# Changing a minibinder against a HIT family protein

The target is a HIT family protein from Bacillota.

Target sequence: MNTNDCFYCTKDERLQGLMIKICDMPCATFYLFKDQRYTGRCVLAFNDHKEEFFELTQEERSIFSESTATCARVLKDLFHADKINYAVYGDLGSHFHVHLVPKFKDGPEWGGPFTDTNPKTLLTDEAYDARIQLIKDALANSSRTYVRLGA

Starting minibinder, 70 residues: MEKIVPATAIFELGGVEYEKKITVRVRPLDDKRLLAIITNSKGEEYRGIVPTENLENGEFEIEVIFEILQ

In silico complex, binder last:
């Protein structure tokens, strides 16, 4: 169910203020998080309004999990991260999504949970566009979508 | 001249293949090529070009297929 209170569903300025669309994935949308305090931080959001992971069907969970793994691998390689942190929150935005947060041994909060502390690290529009294009190109090498006519 | 044809939308991700049965509208572009049109649940159209001889088994890639699989 799509609601006016859920910015992942409406895709309005509330979402646009936090993240920028990279591309569509199977049953999910991939976003670059605007605060790049953790270089390469992204969000993968399930397309339908489902709140908890267990509300996805088995097939949806399989597809979403593979998309998460593919996106995480791309981010780790592109940004030379030491690890990816994976976090599903829903207390304030109850639409199923996962944060993919690259972590670096010489970077913030190594060895502990990532945080959303201030100050934020915002980029120029050009830098966001460049980062998005790099991610898009790397994803194109990891997936293929096509249509076969007939049965 | 527009024809509705059964088709399978396929995405391959991490070496795994996921598929869904769909229908596609096809029409001639010229004597060698067909225009294939897919409409998602939001009414957005996605288009591809397929050789006429491949109507029954041709494949084409599209940039935004995942919304079709919803």
């Amino acid at each position: 169910m799509n609601t006016n209170d859920c910015f992942y569903c409406t895709k309005d300025e509330r979402l646009q203020g936090l993240m920028i669309k990279i591309c569509d994935m199977p049953c999910a949308t991939f976003y670059l998080f605007k605060d790049q305090r953790y270089t390469g931080r992204c969000v993968l959001a399930f397309n339908d309004h489902k709140e908890e992971f267990f509300e996805l069907t088995q097939e949806e969970r399989s597809i979403f999990s593979e998309s998460t793994a593919t996106c995480a691998r791309v981010l780790k390689d592109l940004f030379h991260a030491d690890k990816i942190n994976y976090a599903v929150y829903g207390d304030l935005g109850s639409h199923f999504h996962v944060h993919l947060v690259p972590k670096f041994k010489d970077g913030p909060e190594w060895g502990g949970p990532f945080t959303d502390t201030n100050p934020k690290t915002l980029l120029t529009d050009e830098a966001y566009d460049a980062r998005i294009q790099l991610i898009k190109d790397a994803l194109a090498n990891s997936s293929r979508t096509y249509v076969r006519l007939g049965a | 001249m527009e024809k509705i044809v059964p088709a399978t939308a396929i995405f391959e991700l991490g070496g795994v293949e996921y598929e869904k049965k769909i229908t596609v509208r096809v029409r001639p572009l010229d004597d060698k090529r067909l225009l294939a049109i897919i409409t998602n649940s939001k009414g957005e159209e996605y288009r591809g070009i397929v050789p006429t001889e491949n109507l029954e088994n041709g494949e084409f890639e599209i940039e935004v297929i995942f919304e079709i699989l919803q």

All structures and outcomes here are predictions, made by scoring modelled interfaces, and none has been measured.

1. What happens when the binder receives E12->R + F60->D? E12 pairs its backbone with target R144 and rests on target Y146. F60 pairs with target V147, and its ring covers target V147 and L149. Prediction: the variant is far inferior to the start by the score. No reliable pose emerges, so its contacts are unknown. Putting a charge against that hydrophobic patch is a plausible cause, though the two changes are not separated.

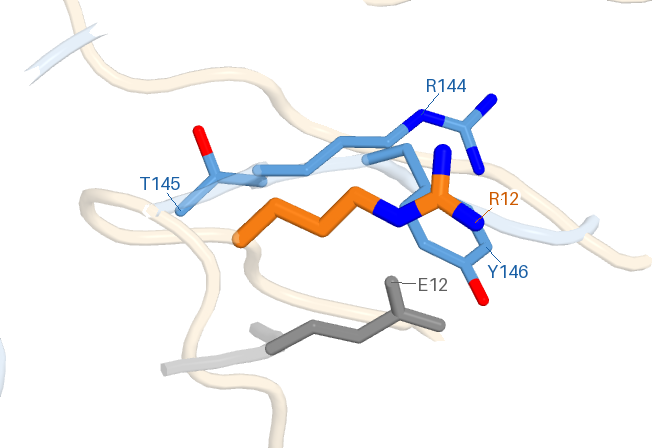
E12->R near target R144, T145 and Y146, overlaid on the earlier pose, with the old side chain gray, the new one orange and target residues blue. Here and below, any dashes link polar atoms that lie close in one sampled model; the text counts only contacts that most of the models share.

2. How does F11->I + L55->F + F60->Y fare? F11 lies against target P26, I63 and T145, L55 grazes target L149 and G150, and F60 covers target V147 and L149. Prediction: by the score, it is inferior to the starting design. The binder cannot be placed with confidence, so there are no contacts to explain the loss or assign it to one change.

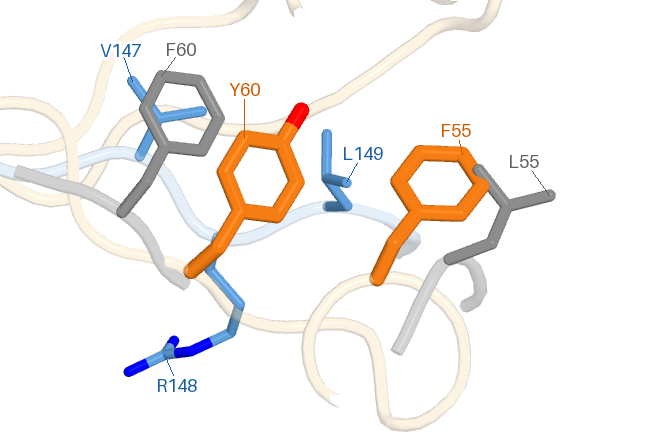
F60->Y and L55->F beside target V147, R148 and L149, overlaid on the earlier pose.

3. What comes of L13->I + F66->A + Q70->N? L13 nestles among target M25, P26, E66, S67 and T70. F66 touches target D24, M25 and P26, while binder Q70 only brushes nearby loops. Prediction: the score rates this variant inferior. Its pose is uncertain. Alanine gives up an aromatic ring and isoleucine branches closer to the backbone than leucine, so either could loosen the packing around target P26.

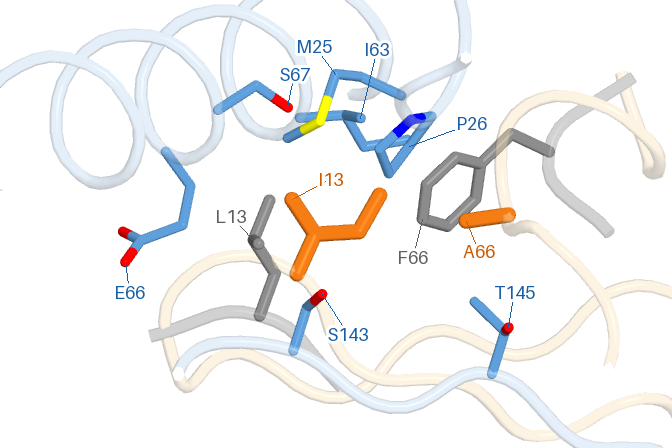
L13->I and F66->A on the earlier pose, near target M25, P26, I63, E66 and S67.

4. What does E17->R + K21->M + E67->L do? E17 hydrogen-bonds to target Y146, binder K21 scarcely reaches target A151, and E67 sits against the similarly charged target D24. Prediction: the result is inferior by the score, with no dependable pose. Removing an apparent repulsion is not enough in this combination, perhaps because the hydrogen bond from E17 goes too.

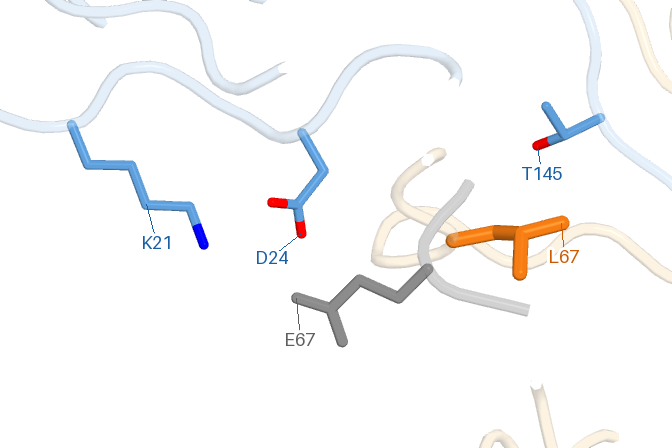
E67->L on the earlier pose, with target K21, D24 and T145.

5. Where does Y18->S + E61->S + I65->F land? Y18 hydrogen-bonds to the backbone and side chain of target S62 and leans on target I63. E61 forms a salt bridge with target R144, and I65 touches target T145. Prediction: it scores as far inferior to the start. No clear pose is found. The serines are probably too short to keep the old interactions, although the bulkier residue at binder position 65 may also contribute.

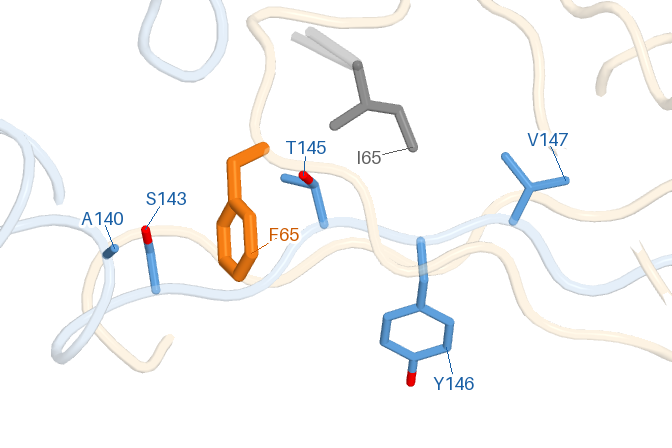
I65->F near target S143, T145, Y146 and V147, overlaid on the earlier pose.

6. What is the effect of L13->I + F60->Y + F66->A? L13 and F66 both meet target M25 and P26, while F60 lies over target V147 and L149. Prediction: this combination is far inferior by the score and has no settled pose. It shares two changes with variant 3 and falls further, which suggests that the tyrosine is unhelpful alongside these particular partners.

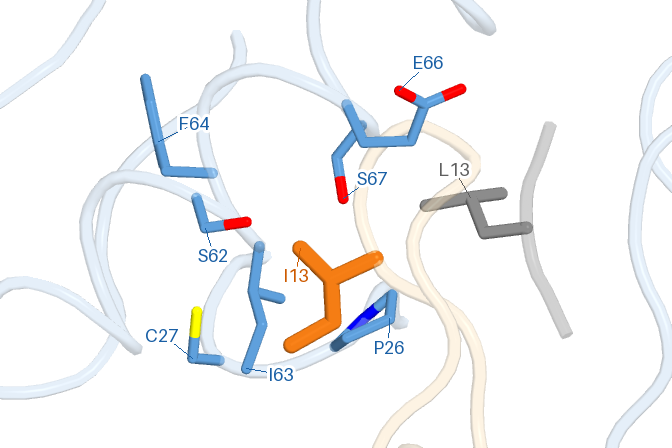
L13->I on the earlier pose, among target P26, C27, I63, E66 and S67.

7. How does the design respond to E12->K + Y18->M? E12 pairs with the backbone of target R144 and touches target Y146, and Y18 meets the target helix at S62 and I63. Prediction: the score marks the variant as inferior. Its placement is doubtful. Methionine has neither the ring nor the hydroxyl of tyrosine, a possible reason that also fits variant 5.

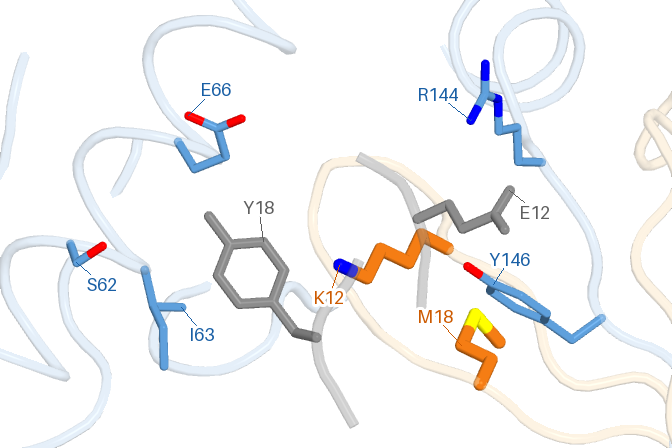
E12->K and Y18->M with target S62, I63, E66, R144 and Y146.

8. What about L13->I + Q70->N? L13 sits between the target's P26 loop and its helix at E66 and S67, while Q70 makes only glancing contact. Prediction: the pair is inferior by the score, and no trustworthy pose appears. Binder F66 is intact here, so suspicion falls on the shape of isoleucine at position 13, though that change is not isolated.

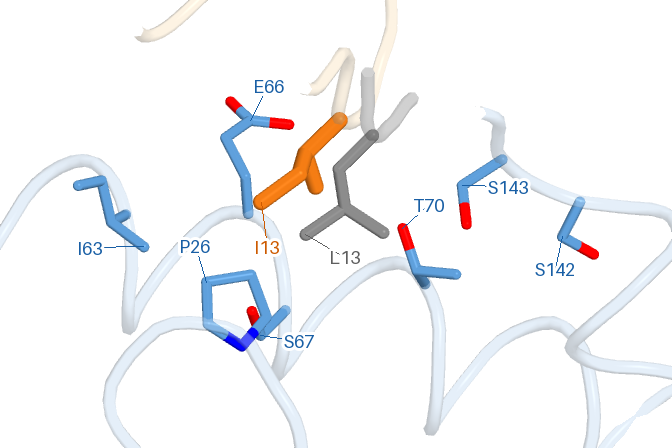
L13->I amid target P26, I63, E66, S67 and T70.

9. How does I10->T + E67->N compare? I10 pairs its backbone with target Y146 and rests against target Y146 and R148. E67 lies next to target D24. Prediction: against the start, it is inferior by the score. The pose is unresolved, but a polar threonine may be a poor cover for the ring of target Y146. As in variant 4, losing the glutamate at position 67 could also matter.

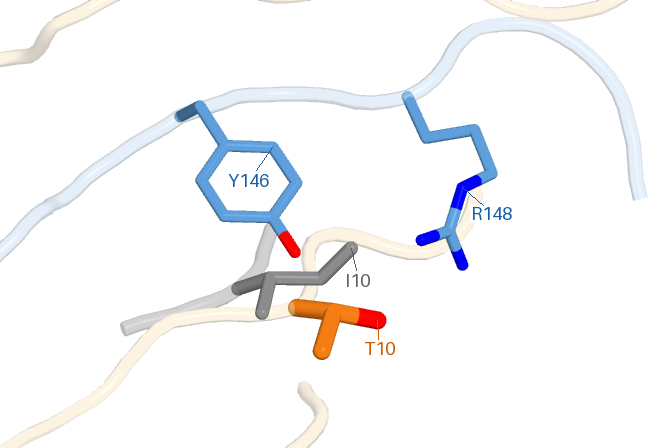
I10->T beside target Y146 and R148, overlaid on the earlier pose.

10. What follows from I10->V + F11->L + E19->D? I10 touches target Y146 and R148, F11 touches target P26, I63 and T145, and E19 has no lasting target contact. Prediction: the variant is far superior by the score, and all three changes carry forward in the best design so far. V10 keeps the backbone bond and packing with target Y146, L11 still meets target P26 and I63, and D19 finds no steady partner. Binder K42 gains a salt bridge to target D48, while binder L13, E17 and V24 lose contact with target M25, Y146 and L149, respectively. Smaller hydrophobic side chains may let the paired strands settle together, but the contacts do not clearly explain so large a gain.

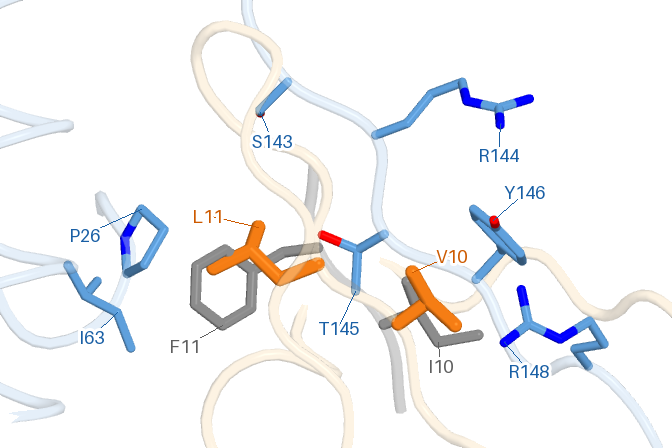
F11->L and I10->V with target P26, I63, T145, Y146 and R148.

11. What happens with E12->R + K20->R + F66->W? E12 pairs with the backbone of target R144, K20 has no steady target contact, and F66 now lies on target M25, P26 and C27. Prediction: the score finds it superior to variant 10, and these changes are kept. R12 retains the backbone bond, R20 forms a salt bridge with target E59, and W66 reaches target I63. Binder V16, V24 and I62 pick up target E66, L149 and T145, respectively, and the K42 bridge disappears. The new charge pair and larger ring are both plausible contributors. Arginine is tolerated at position 12 here, which points toward F60->D as the trouble in variant 1.

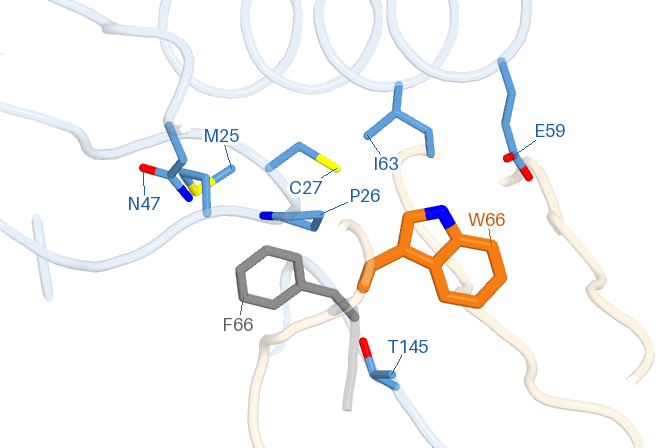
F66->W near target M25, P26, C27, E59 and I63.

12. How does F60->Y + E63->D turn out? F60 pairs with target V147 and covers target V147 and L149, while binder E63 has no persistent contact. Prediction: superior to variant 11 by the score, it becomes the best design so far. Y60 now pairs with target L149, which suggests that the strand has slid by two residues, and D63 forms a salt bridge with target R144. Binder I38, L55 and E59 gain packing against target V147, L149 and A151, respectively. Binder P6 and G58 lose their backbone bonds to the target, and binder E59 loses a bridge to target R144. Since F60->Y also appears in inferior variants 2 and 6, any benefit probably depends on its context.

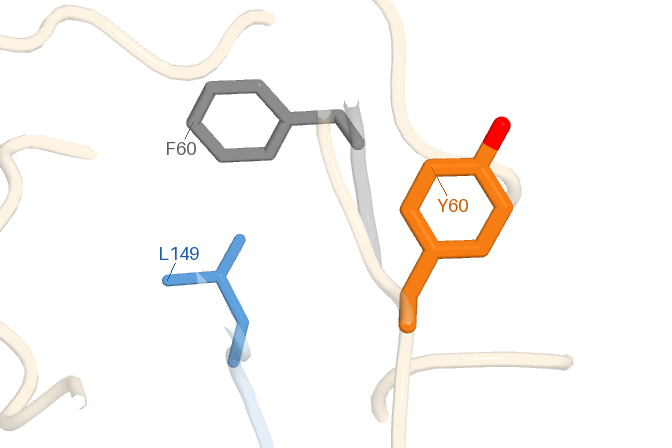
F60->Y beside target L149, with the earlier binder overlaid on the variant's pose.

13. What does R12->M + E61->D bring? R12 pairs with the backbone of target R144, close to its positive charge, and both hydrogen-bonds to and leans on target Y146. E61 bridges to target R144 and touches target Y146 and R148. Prediction: it is inferior to variant 12 by the score. M12 keeps only the backbone bond, D61 bridges to target R148 instead, and binder G58 gains a backbone bond to target A151. The lost side-chain interactions may outweigh any relief from repulsion.

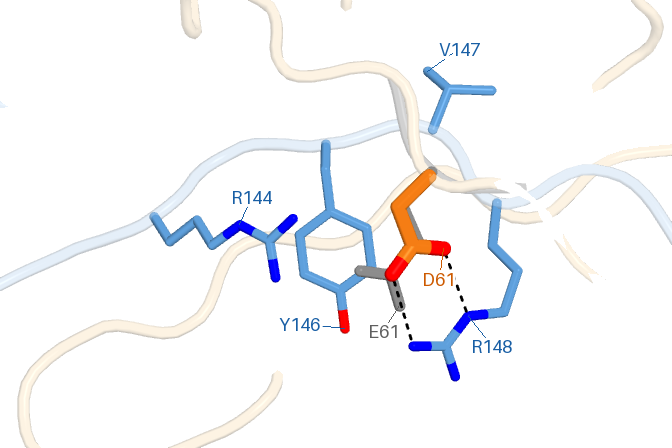
E61->D with target R144, Y146, V147 and R148.

14. Where does A7->K + I62->A + D63->L leave the design? A7 skims target V147 to L149. I62 pairs with target V147 and presses on target L149, and D63 bridges to target R144. Prediction: by the score, this is far inferior to the best design so far. No reliable pose remains. Alanine removes hydrophobic bulk and leucine cannot form a salt bridge, so the likeliest cause is a weakened contact strand, though the lysine could also crowd the site.

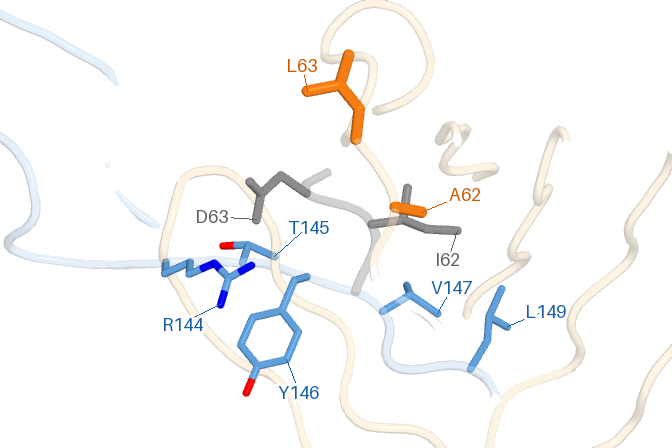
I62->A and D63->L on the earlier pose, alongside target R144, T145, Y146, V147 and L149.

15. What results from L55->R + E59->D + E61->D? L55 rests on target L149. Binder E59 bridges to target R148 and touches target G150 and A151, and E61 bridges to target R144. Prediction: the variant scores as far inferior, and its pose is uncertain. A charge beside target L149 may be costly, and the shorter acids may reach the target's arginines less well.

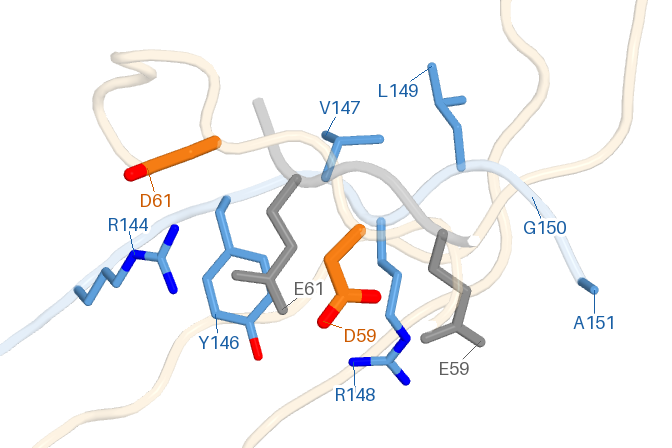
E59->D and E61->D on the earlier pose, near target R144, Y146, R148, G150 and A151.

16. How does V10->I + Y18->F + E59->D perform? V10 pairs with and touches target Y146, Y18 hydrogen-bonds to target S62, and binder E59 bridges to target R148. Prediction: the score judges it inferior to variant 12. I10 adds contact with target R148, and F18 lies on target S62, I63 and E66 without the hydrogen bonds. D59 loses the bridge and only grazes target L149. Binder P6 regains its backbone bond to target G150, while R12 loses its hydrogen bond to target Y146 and its closeness to the charge of target R144. The missing polar interactions probably cost more than the extra packing returns.

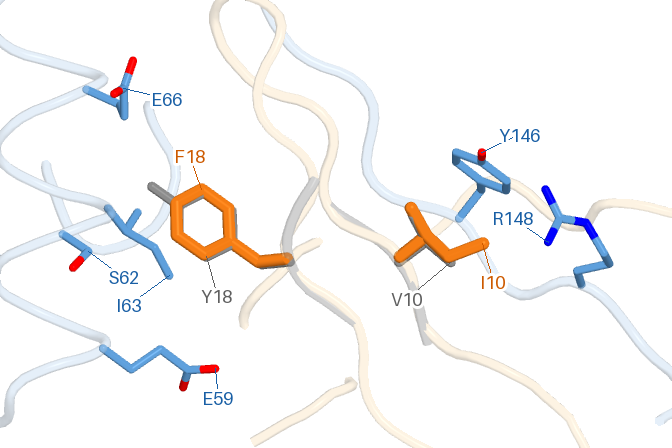
Y18->F and V10->I with target S62, I63, E66, Y146 and R148.

The best design overall is variant 12, which carries I10->V + F11->L + E12->R + E19->D + K20->R + F60->Y + E63->D + F66->W. It is far superior to the start by the score, and its interface is predicted with confidence.

Final sequence: MEKIVPATAVLRLGGVEYDRKITVRVRPLDDKRLLAIITNSKGEEYRGIVPTENLENGEYEIDVIWEILQ

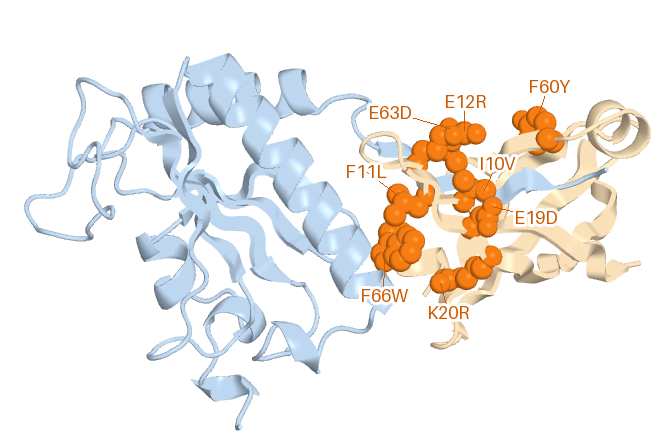
The whole final complex, with the target pale blue, the binder pale orange and side chains that differ from the start as orange spheres.

The predictions favor a binder that grips the target's C-terminal strand from both edges. Binder T8, V10 and R12 pair their backbones with target R148, Y146 and R144, while binder Y60, I62 and V64 pair with target L149, V147 and T145. Hydrophobic side chains at binder positions 22, 24, 38, 55 and 62 cover target V147 and L149. Glutamates at binder positions 59 and 61 and an aspartate at 63 meet target R148 and R144.

Around target P26 and the neighboring helix, the favored binder has leucines at 11 and 13, a large aromatic at 66, and a tyrosine at 18 to hydrogen-bond with target S62. The predictions argue against charges beside target V147 and L149, shorter side chains at binder positions 59 and 61, alanine at 62 or 66, isoleucine at 13, and replacing Y18. Every variant combines several changes, so these preferences at single positions remain inferences.